The target was a Tox-ART-HYD1 domain-containing protein from Streptosporangiales.

Target sequence: MPARLWHYTDEQGQRSILESRCLLPSLKDGNPKDARYGDGQYLSDVHPGTMSAAQLARCFVRVPWLSSRFTHYIEVDVTGLELVLCRRHVILVPGREPLALEGRIVCWGVNEWLGT

Starting minibinder: HIRRLRGLSRAEEEEDEAVARLKDELEEAARSGGSDALIEYYLREIRRYQGLDAEEIALGRAYVRALRAQ

Modelled complex:
């Protein structure tokens, strides 16, 4: 059972989550493509730096041209949360409520596949 | 603990295969000088399978333009 999972997002999304200390759920009645496996928070077991943003886009949204959405990450301690493995690399924390991240933010940064 | 979705994983796999094929055909059409109508057909099918919005498809068109310029 994983203790840590990663939320991949863009810079604005990361900033918003870090400022609010909560992760808003994806809801089917809001944007069904972002909640394909149900209402809740979508996380991944892909470790930062092991896939490029383009690879993440292919993994999460199946097309390479959406890579700009997966340039940043937040590492989240998911201890005690109910988890649903939806498909390879896609894990859901089910629910319609914001997920409080107080005490759960392990680290955060830019997801760079560093050639440097 | 973690639960695993059943049945949905197989359906997702079939959609993944369909999208991967459509993406390959889109790229081949772009590289081989395929018509704009063929390109739009593939983009429309990818949009349908993935639930992409108009902005996301516009990025796909830009992707095709970049491939054609190579």
């Amino acid at each position: 059972m994983p203790a840590r999972l990663w939320h991949y997002t863009d810079e604005q999304g990361q900033r918003s989550i870090l400022e609010s200390r909560c992760l808003l759920p994806s809801l089917k009645d809001g944007n069904p493509k972002d909640a394909r496996y149900g209402d809740g928070q979508y996380l991944s077991d892909v470790h930062p730096g092991t896939m490029s943003a383009a690879q993440l886009a292919r993994c999460f949204v199946r097309v390479p041209w959406l890579s700009s959405r997966f340039t940043h990450y937040i590492e989240v301690d998911v201890t005690g949360l109910e988890l649903v493995l939806c498909r390879r690399h896609v894990i859901l924390v089910p629910g319609r409520e914001p997920l409080a991240l107080e005490g759960r933010i392990v680290c955060w940064g830019v997801n760079e596949w560093l050639g440097t | 603990h973690i639960r695993r979705l059943r049945g949905l994983s197989r359906a997702e796999e079939e959609e993944d295969e369909a999208v991967a094929r459509l993406k390959d055909e889109l790229e081949e059409a772009a590289r081989s000088g395929g018509s704009d109508a063929l390109i739009e057909y593939y983009l429309r099918e990818i949009r349908r399978y993935q639930g992409l919005d108009a902005e996301e498809i516009a990025l796909g068109r830009a992707y095709v333009r970049a491939l054609r310029a190579q």

Every structure and every effect on binding described here came from computation, not from experiment.

Round 1 tried R3->W + E12->N. Binder R3 formed a salt bridge with target E82 and paired its backbone with L83 and L85, while binder E12 hydrogen-bonded to target Y37 and made salt bridges with R62 and R87. Predicted binding was essentially unchanged, and the starting design remained the running best. W3 lay against target M1, P2 and L83, and N12 hydrogen-bonded to the backbone of R36. These new contacts may have offset the lost charge pairs and looser packing at binder I2 and L5.

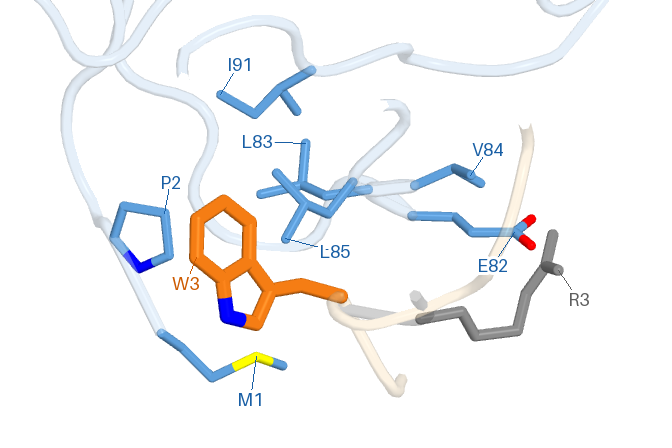
R3->W near target M1, P2, E82 and L83, with the old side chain in gray, the new one in orange and target residues in blue. Dashes in these pictures mark polar contacts in a single prediction; the text counts only contacts that most of the models share.

Round 2 combined R4->T + Q50->G. Binder R4 only grazed target L85, and Q50, in the second helix, rested against target R62. The pair was predicted to impair binding and was dropped. The variant could not be placed reliably on the target. Glycine may have loosened the helix, but its effect could not be separated from that of T4.

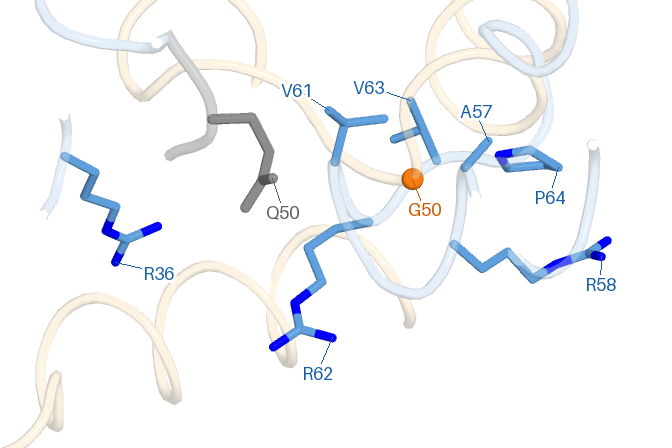
Q50->G near target V61, R62 and V63, with the variant laid onto the earlier design's pose.

In round 3 the edits were R4->K + L5->V. Next to the lightly engaged R4, binder L5 sat in a loop against target Y37, V84 and C86, its backbone bonded to L85. The complex was predicted to be about as stable as before, so neither edit was kept. Both preserved the general chemistry of their positions, which may explain the tolerance, although the modelled pose was uncertain.

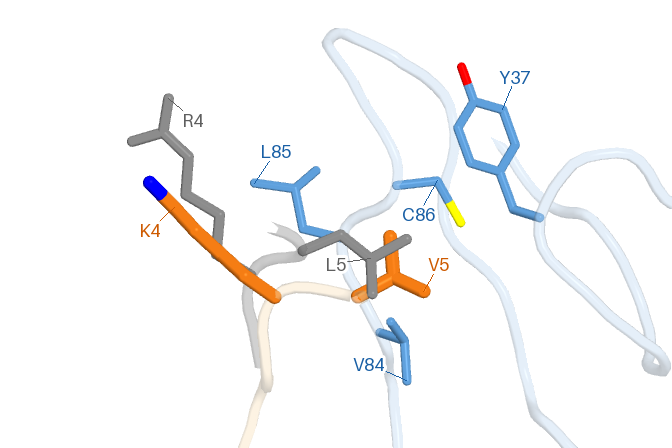
R4->K + L5->V beside target Y37, V84, L85 and C86.

Round 4 tested L43->H, at a leucine in the binder's second helix that leaned on target W65. This was predicted to destabilize the complex and was discarded. No dependable pose emerged. L43 was one of several hydrophobic binder residues around that tryptophan, and a polar ring probably matched this environment less well.

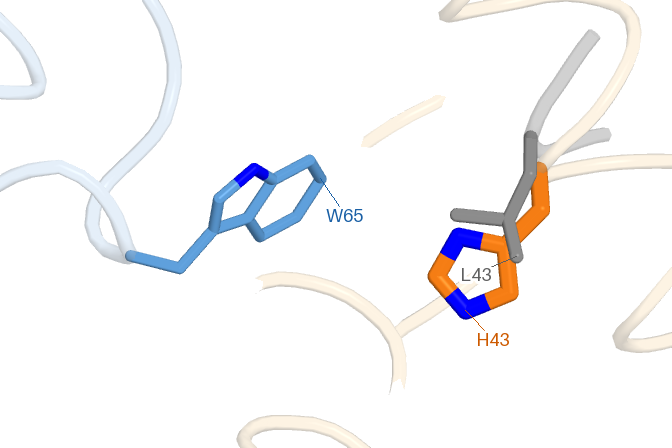
L43->H next to target W65.

Round 5 turned to the first helix with E15->H, replacing a binder glutamate that formed a salt bridge with target R36. The edit was predicted to impair binding, leaving the running best as it was. Histidine's rigid ring may have been awkward beside the arginine, but with the pose in doubt, the contacts offered no firm explanation.

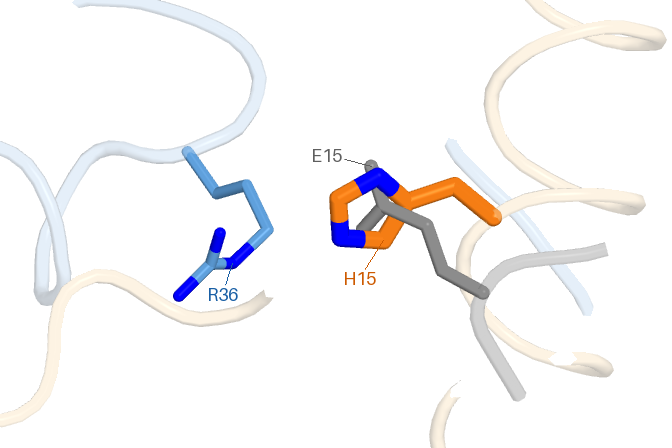
E15->H next to target R36.

Round 6 tried E15->Q at the same binder partner of target R36. Predicted binding hardly moved, and the edit was not adopted. Q15 merely brushed R36, and packing was lost between binder I2 and target V84 and between binder D16 and target R62. Since a neutral residue of similar shape was tolerated, loss of charge alone probably did not account for the histidine result.

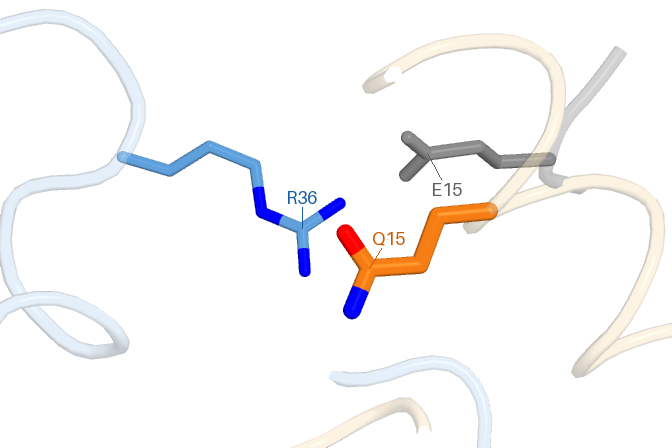
E15->Q next to target R36.

Round 7 revisited the binder leucine that touched target W65, with L43->V. The change was predicted to destabilize the complex, so leucine stayed. The variant's placement was unreliable, but valine is shorter and less suited to helices. Together with the histidine result, this suggested that the position needed leucine's reach and shape as well as its hydrophobicity.

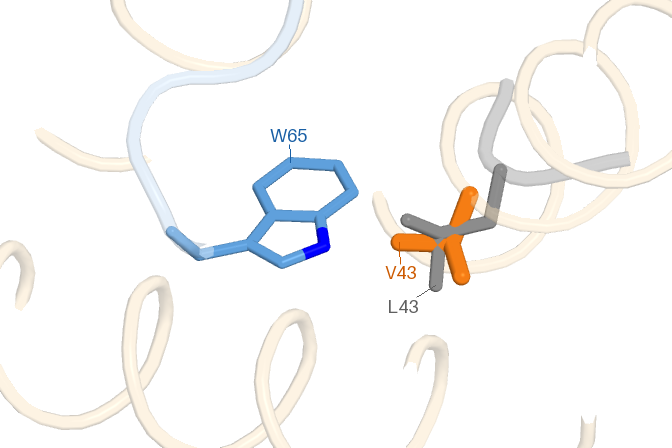
L43->V next to target W65.

Round 8 made the edit I2->M in the binder's N-terminal strand, where isoleucine nestled among target L83, V84, L85 and I91. No real change in binding was predicted, and I2 was retained. Another sizeable nonpolar side chain could plausibly cover this greasy patch, though the pose was too uncertain to show it.

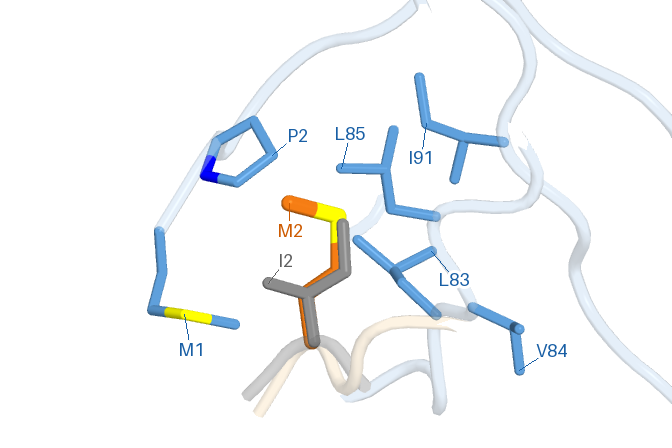
I2->M among target L83, V84, L85 and I91.

Round 9 tried L5->H, at the binder loop residue lying against target Y37, V84 and C86. It was predicted to improve binding and became the running best. H5 kept those contacts and the backbone pairing with L85, and added a hydrogen bond to the backbone of Y37. Binder I2 also reached target M1, and binder E12 engaged target R36. The likely advantage was a ring that could fill leucine's space while offering a polar group to the target's main chain.

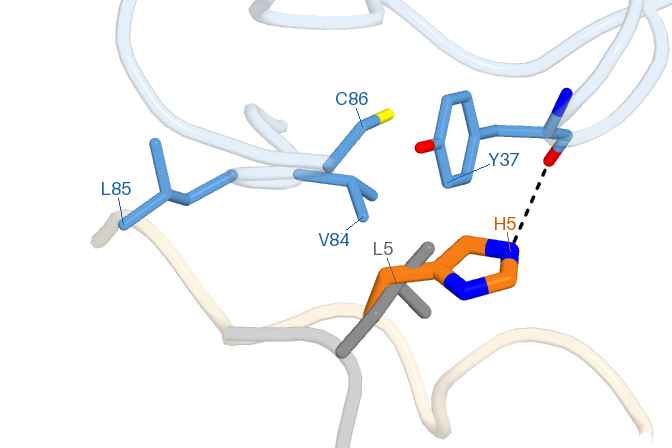
L5->H beside target Y37, V84, L85 and C86.

Round 10 brought K23->V in the first helix. Binder K23 made only glancing contact with target R62 and P64, and in the starting design it had lain close to the like charge of R58. The edit was predicted to stabilize the complex greatly and was carried forward. V23 settled against P64, and neighboring binder D24 gained a salt bridge with target R58. Binder Q50 and L52 picked up target V63 and W65, respectively, although binder L52 and E56 lost contact with target K33. Removing a positive charge from beside an arginine-rich surface, and putting a compact hydrophobe on the proline, probably let the helix seat better.

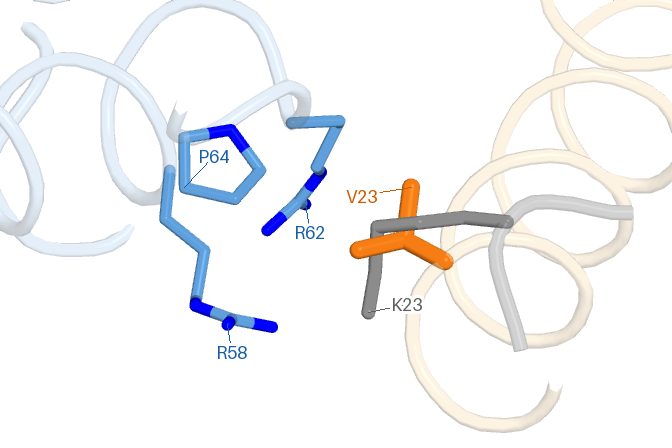
K23->V near target R58, R62 and P64.

Round 11 paired H5->L + Q50->R. Binder H5 hydrogen-bonded to the backbone of target Y37, while binder Q50 did the same with target V61 and touched V63. Predicted stability stayed about level, and the running best stood. L5 kept the packing but lost histidine's hydrogen bond, and R50 kept the V61 bond but brought its charge near target R36. New contacts from binder D16 and V19 to target R62 may have compensated, though the edits' separate effects were unresolved.

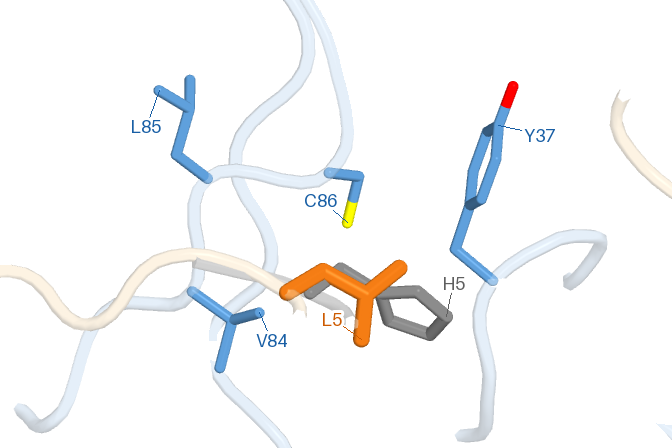
H5->L beside target Y37, V84, L85 and C86.

Round 12 tested E25->Q, at a first-helix binder position with no consistent target contact. The edit was predicted to leave binding much the same and was not kept. Q25 also stayed clear of the target, so this charge probably mattered little to the interface.

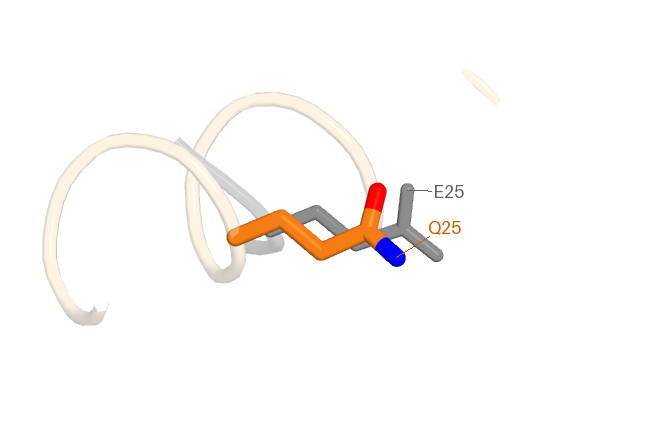
E25->Q, with no target residue close enough to be drawn.

Round 13 changed the second helix with R48->Y + Q50->A. Binder R48 had no lasting target partner, whereas Q50 contacted target V63 and the backbone of V61. Together the edits were predicted to improve binding, and both joined the running best. Y48 remained off the interface, and A50 only skimmed target K33 and R62. Elsewhere, binder A20 made a backbone hydrogen bond with target R58, binder V23 met that same arginine, and binder L52 reached target V63. A small residue that favors helices, unlike the earlier glycine, may have allowed a closer fit. Losing R48 also reduced the binder's positive charge, so neither edit could take the credit alone.

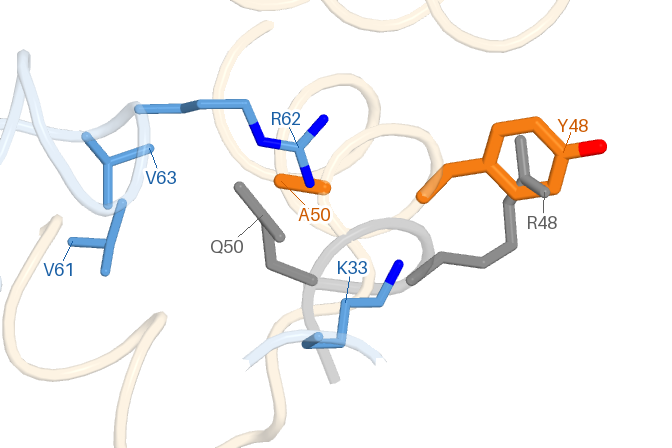
R48->Y + Q50->A, shown with target K33, V61, R62 and V63.

Round 14 tried R3->Y. Binder R3 still held its salt bridge with target E82 and its backbone pairing with L83 and L85, and also touched V84. The prediction showed no clear change in binding, so arginine remained. Y3 lay on target M1 and L83, while binder I2 took over backbone pairing with L83 and binder R4 took over E82. Binder H5 lost its bond to target Y37. The strand appeared to have shifted, trading one set of contacts for a comparable one.

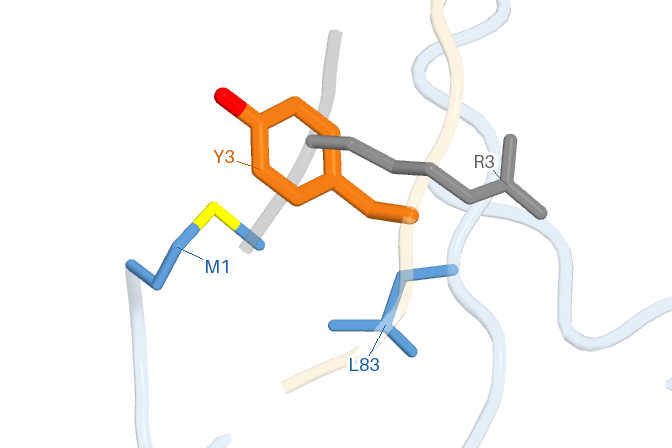
R3->Y near target M1 and L83, with the old binder laid onto the new pose.

Round 15 combined L8->G + L59->E. Binder L8, in a loop, lay against target Y37, and L59, in the third helix, lightly touched target W65 and L66. The pair was predicted to destabilize the complex severely and was rejected. No trustworthy pose was found. Glycine would have removed the cover over Y37, and glutamate would have put a charge at the edge of the hydrophobic cluster around W65. Either could have been responsible.

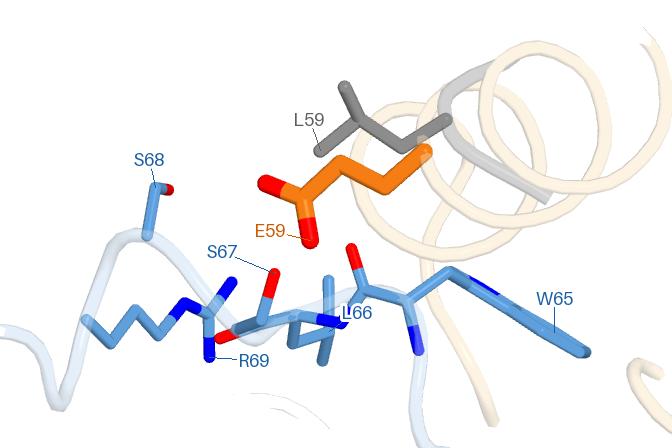
L59->E near target W65, L66 and R69, with the variant laid onto the earlier design's pose.

Round 16 tried E15->A + A58->E. By then binder E15 formed its salt bridge with target R62, and binder A58, in the third helix, had no regular target contact. This combination was predicted to improve binding and became the running best. Neither new residue held a steady contact, so the interface did not explain the gain. Alanine may have steadied the first helix, or the relocated charge may have helped. As with the earlier glutamine, an acid at position 15 appeared dispensable.

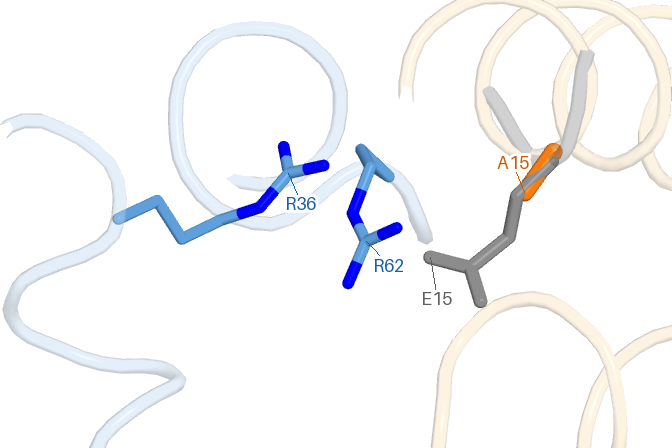
E15->A near target R36 and R62.

Round 17 tested D16->Y + D24->Q in the first helix. Binder D16 formed salt bridges with target R36 and R62, and binder D24 formed one with target R58. The edits were predicted to impair binding sharply, and neither was kept. The variant had no well-defined pose. Removing both acids probably left these arginines without their partners, and tyrosine may have added crowding, but the individual costs were unknown.

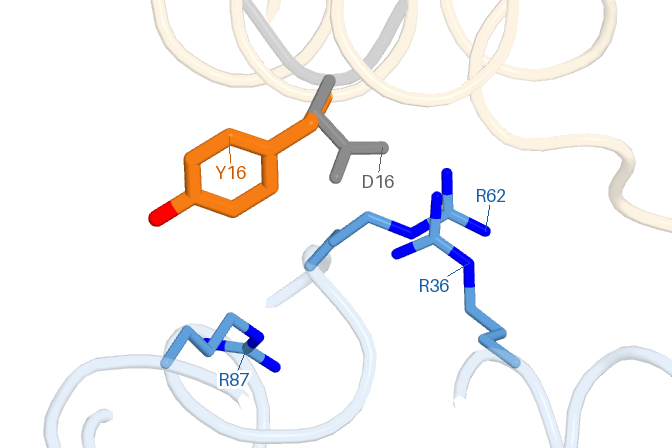
D16->Y near target R36, R62 and R87, with the variant laid onto the earlier design's pose.

The best design overall came from round 16 and carried L5->H + E15->A + K23->V + R48->Y + Q50->A + A58->E. It was predicted to bind far better than the starting design, with a confidently modelled interface.

Final minibinder: HIRRHRGLSRAEEEADEAVARLVDELEEAARSGGSDALIEYYLREIRYYAGLDAEEIELGRAYVRALRAQ

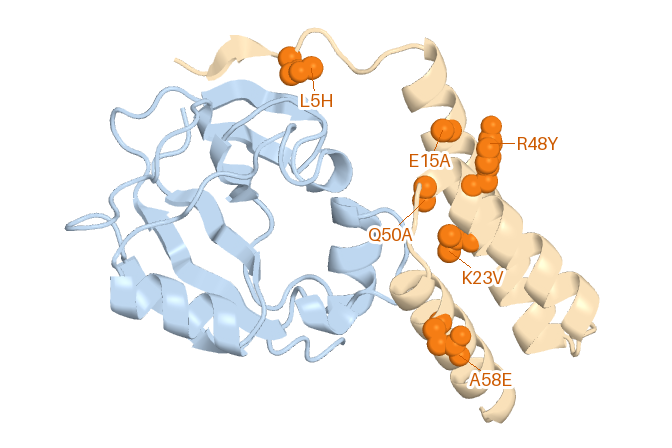
The whole final complex, with the target in pale blue, the binder in pale orange and the side chains that differ from the start as orange spheres.

Overall, the predictions favored a hydrophobic cradle for target P64 and W65, built from binder V23, L26, L43, I46, L52 and Y63. Position 43 preferred leucine to histidine or valine, and the largest single-edit gain came with valine in place of lysine at 23. Around this cluster, they favored acids facing the target's basic residues: binder D16 at R36 and R62, D24 at R58, and E56 at K33 and R69, though E56 was never edited. Alanine at binder 15 and 50 suited the best design, each having arrived with another edit.

At the target's L83 to C86 strand, the favored arrangement was backbone pairing through binder positions 3 and 5, a nonpolar side chain at 2, and histidine at 5 to pack and hydrogen-bond at target Y37, with binder L8 alongside. Position 3 tolerated aromatics without predicted gain. The things to avoid were a positive charge at binder 23, a polar ring or shorter side chain at 43, and histidine at 15. The predictions also disfavored replacing D16 and D24 together, glycine at 8 with glutamate at 59, and threonine at 4 with glycine at 50.